A phenylalanine sits on an exposed strand of the target, a lipocalin-like domain-containing protein from Chryseobacterium, with an isoleucine on one side and a leucine on the other. A 94-residue minibinder is modelled against this strand and the loops nearby. All structures and outcomes here come from computation, and none has been measured.

Target sequence: MKKLFLSFAVFSAIASCSNDNDHNEQRESIEGNWKVQKAEIFVQGTNKTTIFLPQGCEAENTLEFDGINQVAVNYELKNNVCSPKANSIQYNYDKSSRVIYYNTENGQYSYKITLLTKTDMVIENDKYGVDDNGNTKIFKRYYKKIK

Starting binder: MSLKKLRITLEFNGDDGEYDRADFSELKGLLSDEDFSYLLDLLKDPEISPQEFLMYLADMIEKAFEDDDYTIVMRPRQDADGTIEIDIEIIEND

Structure prediction before any mutation:
């Protein structure tokens, strides 16, 4: 197992970049720098939730969108200092569908923005899988804007 | 109310990305032998990140409680010596 943390690790597949109904309340830009708050796996139609709370250095992880590149800065403890490691990928954000697209060597993938305010952002992956009863599992990443 | 609290410890050998030791003893009896063996395989896979490991672990714990409504809280932490400790709390939903 690699020691690197991949806070935006590619979960499969591209395919259903379906456009949701437009909600005018969600017209804010994703551009800016965002600090991780938590991640969750939620099972639709149930009360089941798994919450991942970053601790120590990982609580300082950030995700920045500059209009062209998403830069993830992940921190790990080295010699008692939180040491940053940055990873960059080009993105395209479609405001109308609220979908972030990434193009990689292995194809295009995407995540949906389900909450976007001046201060808060939720990025969702609804292709995480299903439980044994066929309920959809949704992986949610919660961010708070720094700047 | 909290039903169960668990700690899992992972030690990595320097920065080369290979685990040195894992302590899963508190998972004994919670996971099937098959799931326990799969977690060990994930530790040996160089393409699996610690975050991906946590996600697989969460899925396995969720299956162990499939007939009840629970919230699983995971607090992964890297200690100064490079050890990763994962505090897991299973809370019954009302």
């Amino acid at each position: 197992m690699k020691k690197l943390f991949l806070s935006f690790a590619v979960f499969s597949a591209i395919a259903s970049c379906s456009n949701d109904n437009d909600h005018n309340e969600q017209r804010e830009s994703i551009e800016g720098n965002w600090k991780v708050q938590k991640a969750e796996i939620f099972v639709q139609g149930t009360n089941k939730t798994t919450i991942f709370l970053p601790q120590g250095c990982e609580a300082e992880n950030t995700l920045e969108f500059d209009g062209i590149n998403q830069v993830a800065v992940n921190y790990e403890l080295k010699n008692n200092v939180c040491s940053p490691k940055a990873n960059s990928i080009q993105y395209n954000y479609d405001k109308s569908s609220r979908v972030i697209y990434y193009n990689t060597e292995n194809g295009q993938y995407s995540y949906k923005i389900t909450l976007l305010t001046k201060t808060d952002m939720v990025i969702e992956n609804d292709k995480y899988g299903v439980d044994d009863n066929g309920n959809t599992k949704i992986f949610k990443r919660y961010y708070k804007k720094i700047k | 109310m909290s039903l169960k609290k668990l700690r899992i410890t992972l030690e990595f050998n320097g920065d080369d990305g290979e685990y040195d030791r894992a302590d899963f003893s508190e998972l004994k009896g919670l996971l099937s032998d098959e799931d326990f063996s799969y977690l060990l395989d994930l530790l040996k896979d160089p393409e699996i990140s610690p975050q991906e490991f946590l996600m697989y672990l969460a899925d396995m714990i969720e299956k162990a409680f499939e007939d009840d409504d629970y919230t699983i809280v995971m607090r992964p932490r890297q200690d100064a010596d490079g050890t990763i400790e994962i505090d897991i709390e299973i809370i019954e939903n009302d």

That phenylalanine is target F52. The binder's third strand pairs with the backbone around it, while the second helix lies across F52 and reaches toward target Y128, K137 and F139. Other parts of the binder meet the target's N-terminal tail. Each candidate is compared with the template, meaning the best design so far.

## Candidate 1: E47N

If E47N is applied to the binder, predicted binding goes down. Neither the glutamate nor the asparagine makes a lasting contact with the target from this loop, and the only addition is binder P76 against target L6. The contacts do not explain the loss, and the starting design remains the template.

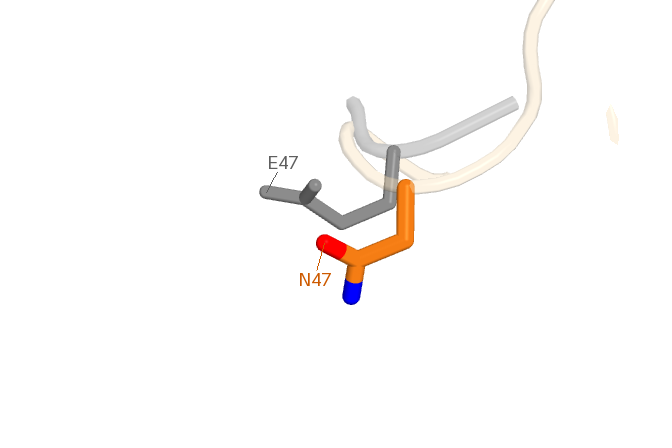
E47N, with the old binder overlaid on the new pose, the old side chain gray and the new one orange; target residues, blue in these close-ups, are too distant to appear. In every panel, a dashed line is a polar contact in that particular model; only those that persist from model to model count as bonds in the text.

## Candidate 2: D45Q and I84F

Let's talk about D45Q with I84F. The pair is predicted to hurt binding badly. Binder D45 has a backbone hydrogen bond with target M1, whereas Q45 bonds to the backbone of K2. On the fourth strand, F84 only grazes target L4 and F5, where I84 has no regular partner. The binder settles differently, and its L43 and F53 also lose M1. A disturbed hold on the tail may be the cost, though either change could be responsible.

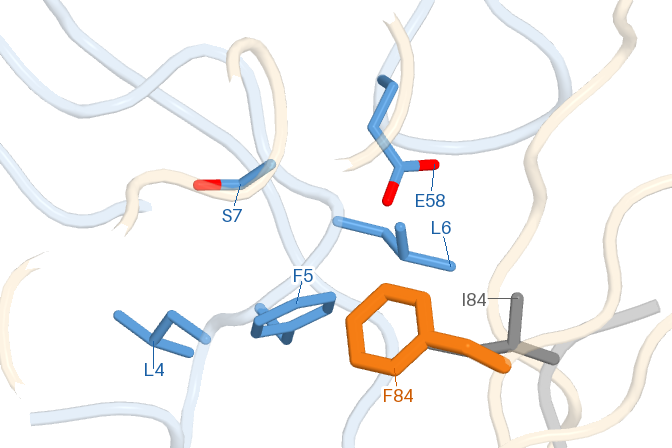
I84F beside target L4, F5, L6, S7 and E58.

## Candidate 3: F53I and V73L

If F53I and V73L were made, binding would probably be severely compromised. On the third strand, binder L73 meets target I51 and L53 just as valine does. On the second helix, however, I53 lacks the phenylalanine's contact with target M1, and binder L43 and D45 lose their backbone bonds to it. The ring may help seat that methionine, but neither change is tested alone.

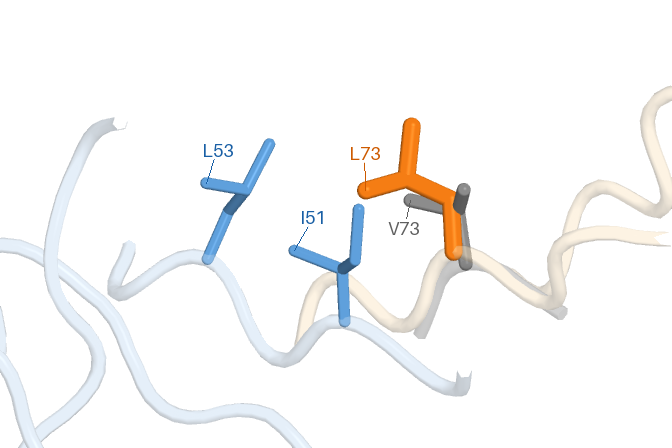
V73L next to target I51 and L53.

## Candidate 4: D15A and I84V

If D15A and I84V are applied, computed binding stays about flat. Alanine removes the binder loop's salt bridge with target K3, while V84 picks up a nonpolar contact with target L4. Binder Y19, L54 and P76 also gain contacts along the tail, and F12 loses M1. Gains and losses may simply cancel, and the template is unchanged.

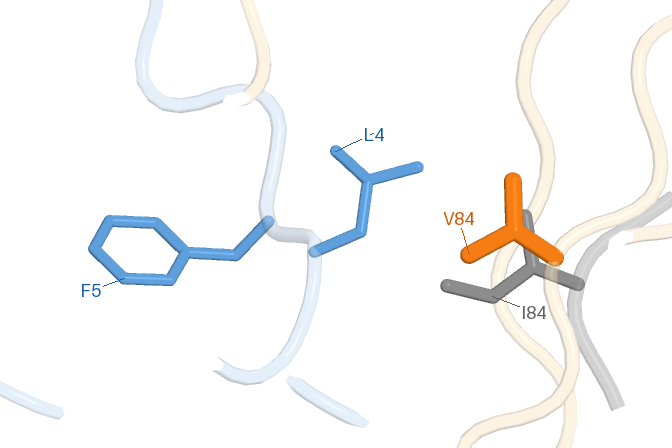
I84V with target L4 and F5.

## Candidate 5: L54F

Let's talk about L54F. It weakens predicted binding. Binder L54, on the second helix, rests against target F52; phenylalanine keeps that contact and reaches target F5 too. Binder Q51 even gains a hydrogen bond to target Y128. These additions do not account for the decline, although the larger ring may fit less comfortably. More contact need not mean a better design.

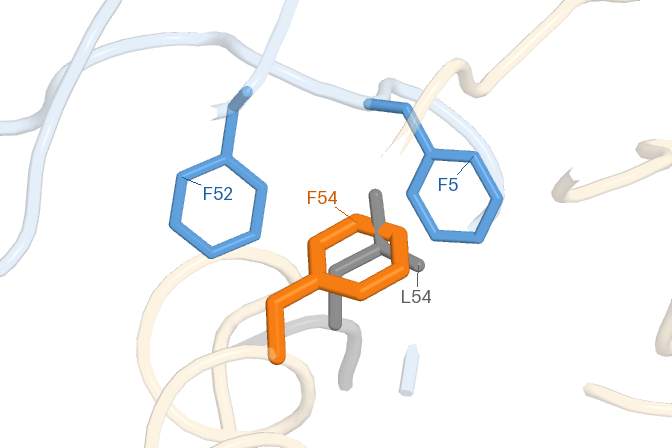
L54F alongside target F5 and F52.

## Candidate 6: D15K

If D15K were made, binding would likely suffer. The salt bridge to target K3 disappears, and binder F12 and D45 lose their contacts with target M1. Since alanine was tolerated here, albeit alongside I84V, the trouble may be less the missing bridge than a positive charge placed near the target's lysine.

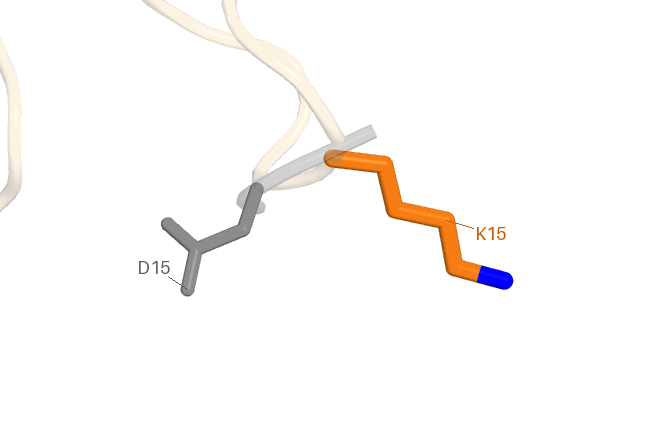
D15K, with the old binder overlaid on the new pose and no target residue near enough to draw.

## Candidate 7: M55N and R75N

If M55N and R75N are applied, predicted binding falls sharply. In the template, binder M55 lies against target Y128 and F139, and R75 runs along target L53 and Q55. With both replaced, the binder cannot be placed reliably, so its new contacts are unknown. Short, polar asparagine is plausibly a poor substitute for either long side chain.

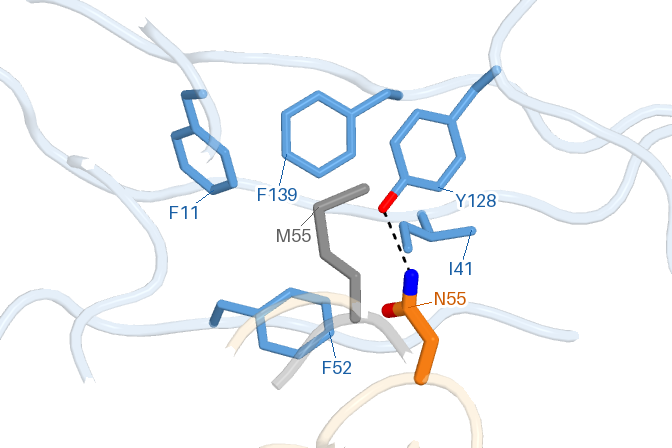
M55N among target F11, I41, F52, Y128 and F139.

## Candidate 8: R75N and N93T

Let's talk about R75N with N93T. Together they do great harm to predicted binding. In the template, binder N93, near the C-terminus, hydrogen-bonds to the backbone of target N47, and R75 covers target L53 and Q55. Again no trustworthy arrangement emerges. Suspicion falls on R75N, which this candidate shares with the previous one, but it is never tried alone.

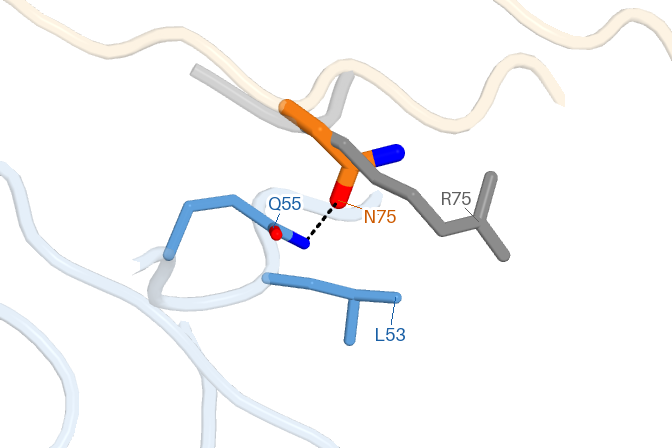
R75N near target L53 and Q55.

## Candidate 9: N93R

If N93R were made, binding would probably be about the same. Arginine preserves the hydrogen bond to the backbone of target N47 and also leans against that residue. The position apparently accepts a longer polar side chain without rewarding it, so the template keeps N93.

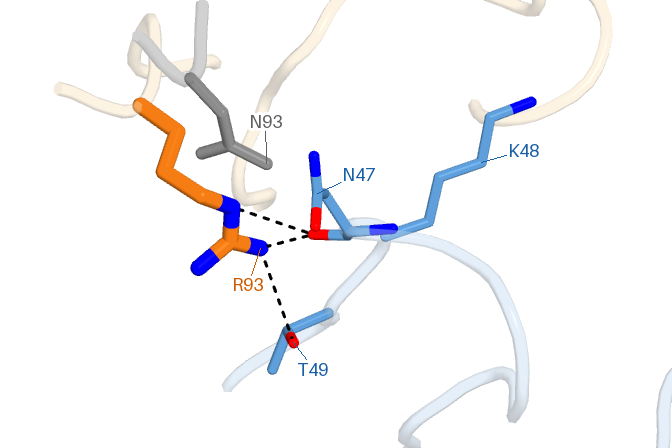
N93R by target N47, K48 and T49.

## Candidate 10: M55L

If M55L is applied, predicted binding goes up. Methionine contacts target Y128 and F139, while leucine contacts Y128 and F52. Binder Y19 also engages target M1 and K2, although F12, L54 and A58 each give up a contact. Leucine stays hydrophobic but is less flexible and favors helices, which may suit this aromatic patch. This candidate becomes the template.

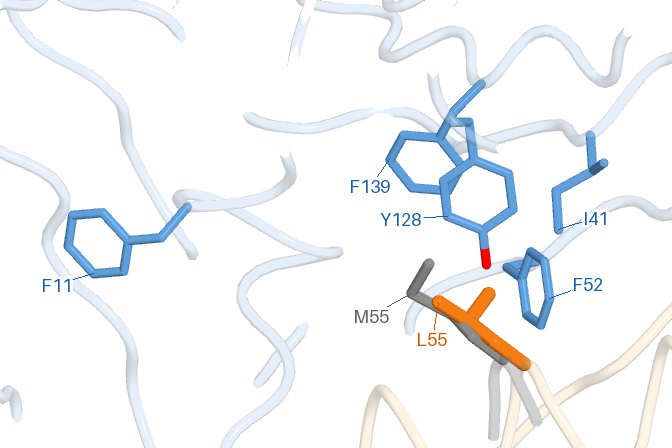
M55L surrounded by target F11, I41, F52, Y128 and F139.

## Candidate 11: D59E

Let's talk about D59E. It helps binding in the model. Binder D59 forms a salt bridge with target K137, yet E59 hardly reaches that lysine; E62, one helical turn along, takes over the bridge. Binder L54 regains target F52, while L55 loses Y128, K63 loses its bridge to D132, and D68 loses its contact with K48. The benefit may come from this rearrangement or from glutamate's greater liking for helices. D59E joins M55L in the template.

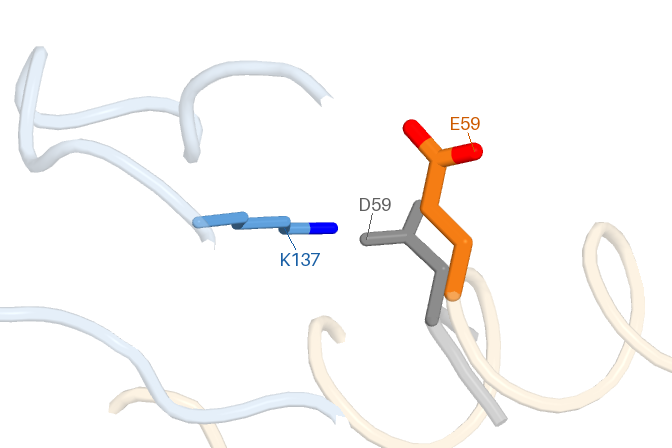
D59E and target K137.

## Candidate 12: M74L

If M74L were made, binding would be expected to drop steeply. Binder M74, on the third strand, spans target T50 and F52. Leucine keeps F52 and the backbone bonds to target I51 and L53, but loses T50. Binder E62 also loses its hydrogen bond to T50, and Y70 its backbone bonds to target N47 and K48's neighbor T49. Methionine's unbranched reach seems to help keep the paired strands seated.

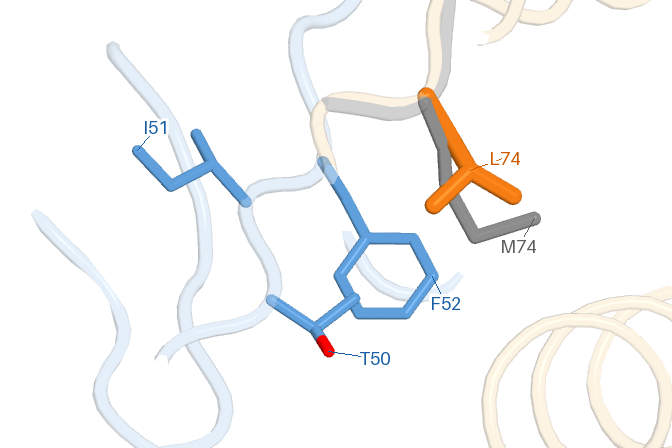
M74L against target T50, I51 and F52.

## Candidate 13: Y70I

If Y70I is applied, predicted binding goes far down. Binder Y70, early in the third strand, makes backbone hydrogen bonds with target N47 and T49 and lies over K48 and T49. Isoleucine merely brushes these residues, and the bonds are gone. The salt bridge to target K137 also moves from binder E62 to E59. A shorter, branched side chain apparently cannot hold this end of the pairing in place.

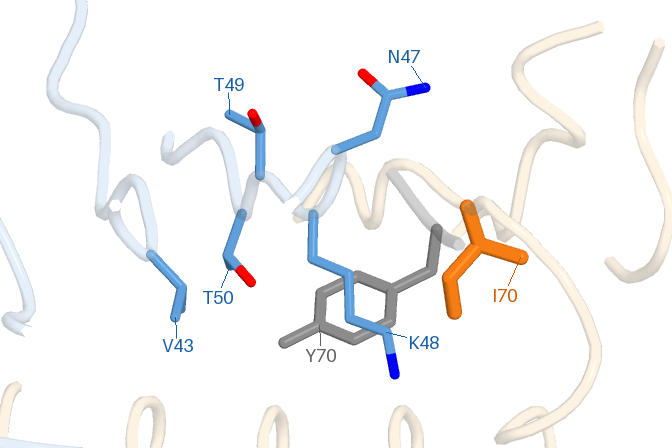
Y70I near target V43, N47, K48, T49 and T50.

## Candidate 14: Q51E

Let's talk about Q51E. It is predicted to damage binding heavily. In this template, binder Q51 on the second helix touches target V10, whereas glutamate only skims F8, A9 and V10. Binder A58 loses target F52 and E62 loses its salt bridge, despite new contacts for L43 and L55. A charge beside this nonpolar stretch of the tail is probably harder to accommodate than a neutral amide.

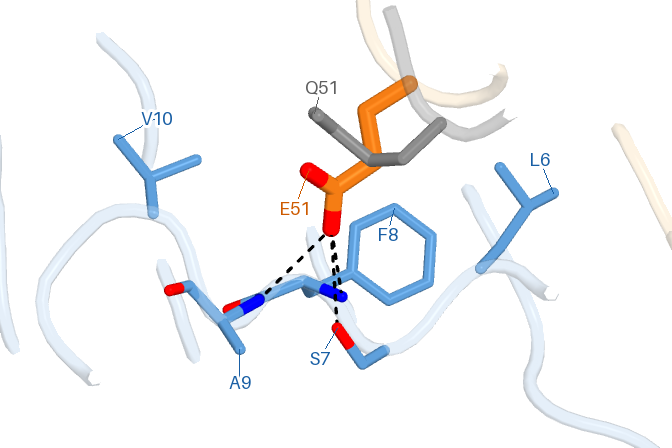
Q51E along target L6, S7, F8, A9 and V10.

## Candidate 15: K63R and D68Y

If K63R and D68Y were made, binding would probably be improved. Binder K63, on the second helix, has only a glancing contact with target D132, while arginine settles against it. In the following loop, D68 scarcely meets target K48, whereas Y68 makes a hydrogen bond with it involving the backbone. Both contacts become firmer, so the credit cannot be divided. Both changes enter the template.

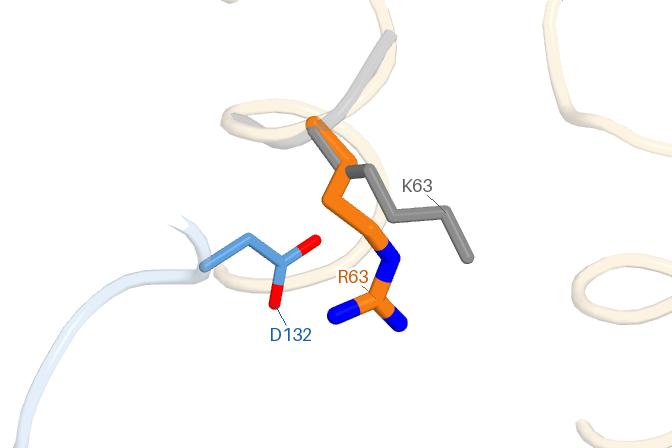
K63R facing target D132.

## Candidate 16: K44I and Y70R

If K44I and Y70R are applied, computed binding goes down. On the first helix, I44 loses the lysine's faint contact with target M1. Binder R70 retains the backbone bonds to target N47 and T49 and the contact with K48, but no longer covers T49. The binder also moves, with its F12 and Y19 losing tail contacts. Arginine seems to support the pairing better than isoleucine does, though its effect cannot be separated from K44I. The template stands.

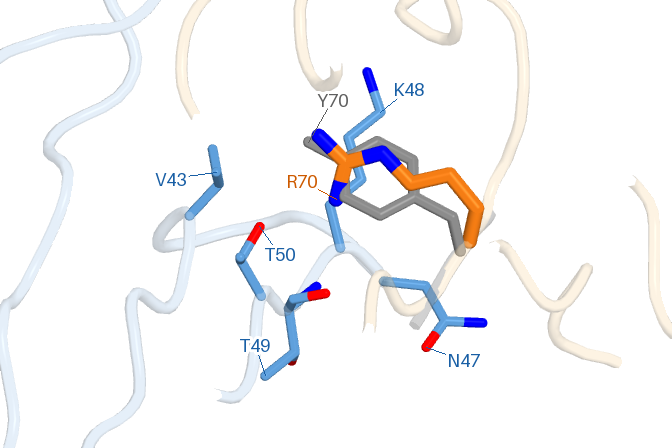
Y70R beside target V43, N47, K48, T49 and T50.

## Candidate 17: F12H

Let's talk about F12H. It makes little difference to predicted binding. Binder F12, on the first strand, lies against target K3; histidine does not maintain that contact, and binder L43 loses its backbone bond with target M1. These particular contacts appear dispensable, and the change is not carried forward.

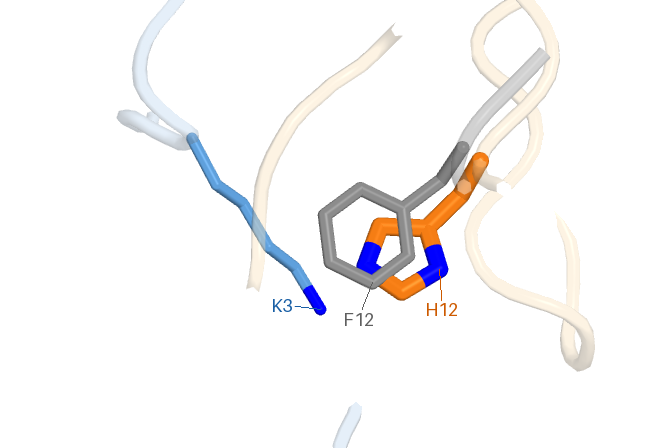
F12H with target K3.

## Candidate 18: E66F

If E66F were made, binding would probably be largely untouched. Binder E66, in the loop after the second helix, sits near the like-charged target D132. Phenylalanine removes that charge, keeps the hydrogen bond with target K48, and contacts target D131, D132 and N133. A nonpolar ring may gain little on so polar a surface, and the template keeps E66.

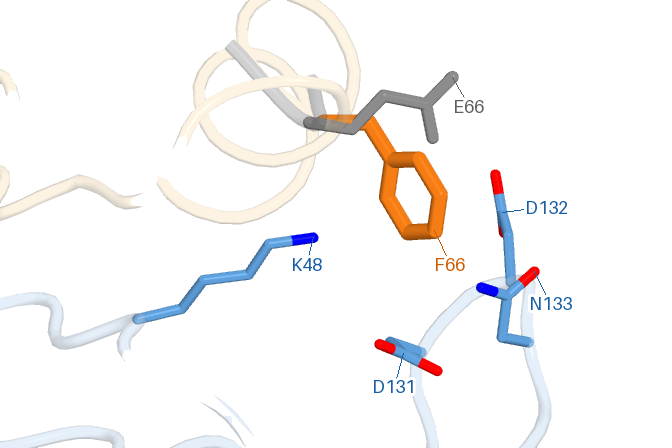
E66F near target K48, D131, D132 and N133.

## The resulting design

The best design is candidate 15, carrying M55L, D59E, K63R and D68Y. It is predicted to bind far better than the starting binder, with a confidently modelled interface.

Final binder: MSLKKLRITLEFNGDDGEYDRADFSELKGLLSDEDFSYLLDLLKDPEISPQEFLLYLAEMIERAFEDYDYTIVMRPRQDADGTIEIDIEIIEND

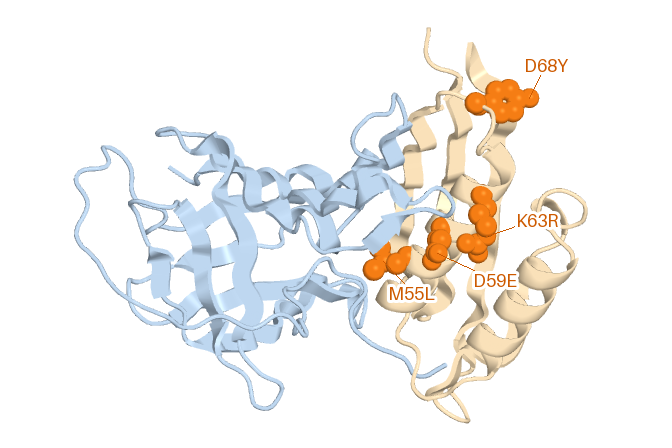
The whole final complex, with the target pale blue, the binder pale orange and the side chains that differ from the start as orange spheres.

## What this target wants

The predictions favor a binder strand paired with the target backbone from N47 to L53, through binder positions 70, 72 and 74. They prefer tyrosine at 70, covering target K48 and T49, and methionine at 74, spanning T50 and F52. The long arginine at 75 is worth keeping, though the evidence comes only from paired changes.

On the second helix, they favor compact nonpolar side chains around target F52, with leucines at 54 and 55 beside A58. Glutamate is preferred at 59, with E62 bridging to target K137, and R63 and Y68 are favored together near target D132 and K48. Around target M1, the best design retains F53 and the backbone bonds from Y19, L43 and D45. Binder positions 12, 66 and 93 accept the substitutions tried without clear gain.

The predictions argue against isoleucine at 70, leucine at 74, an aromatic ring at 54, a negative charge at 51 and a positive charge at 15. Even E47N, away from direct contact, fares worse, so each change needs judging across the whole interface.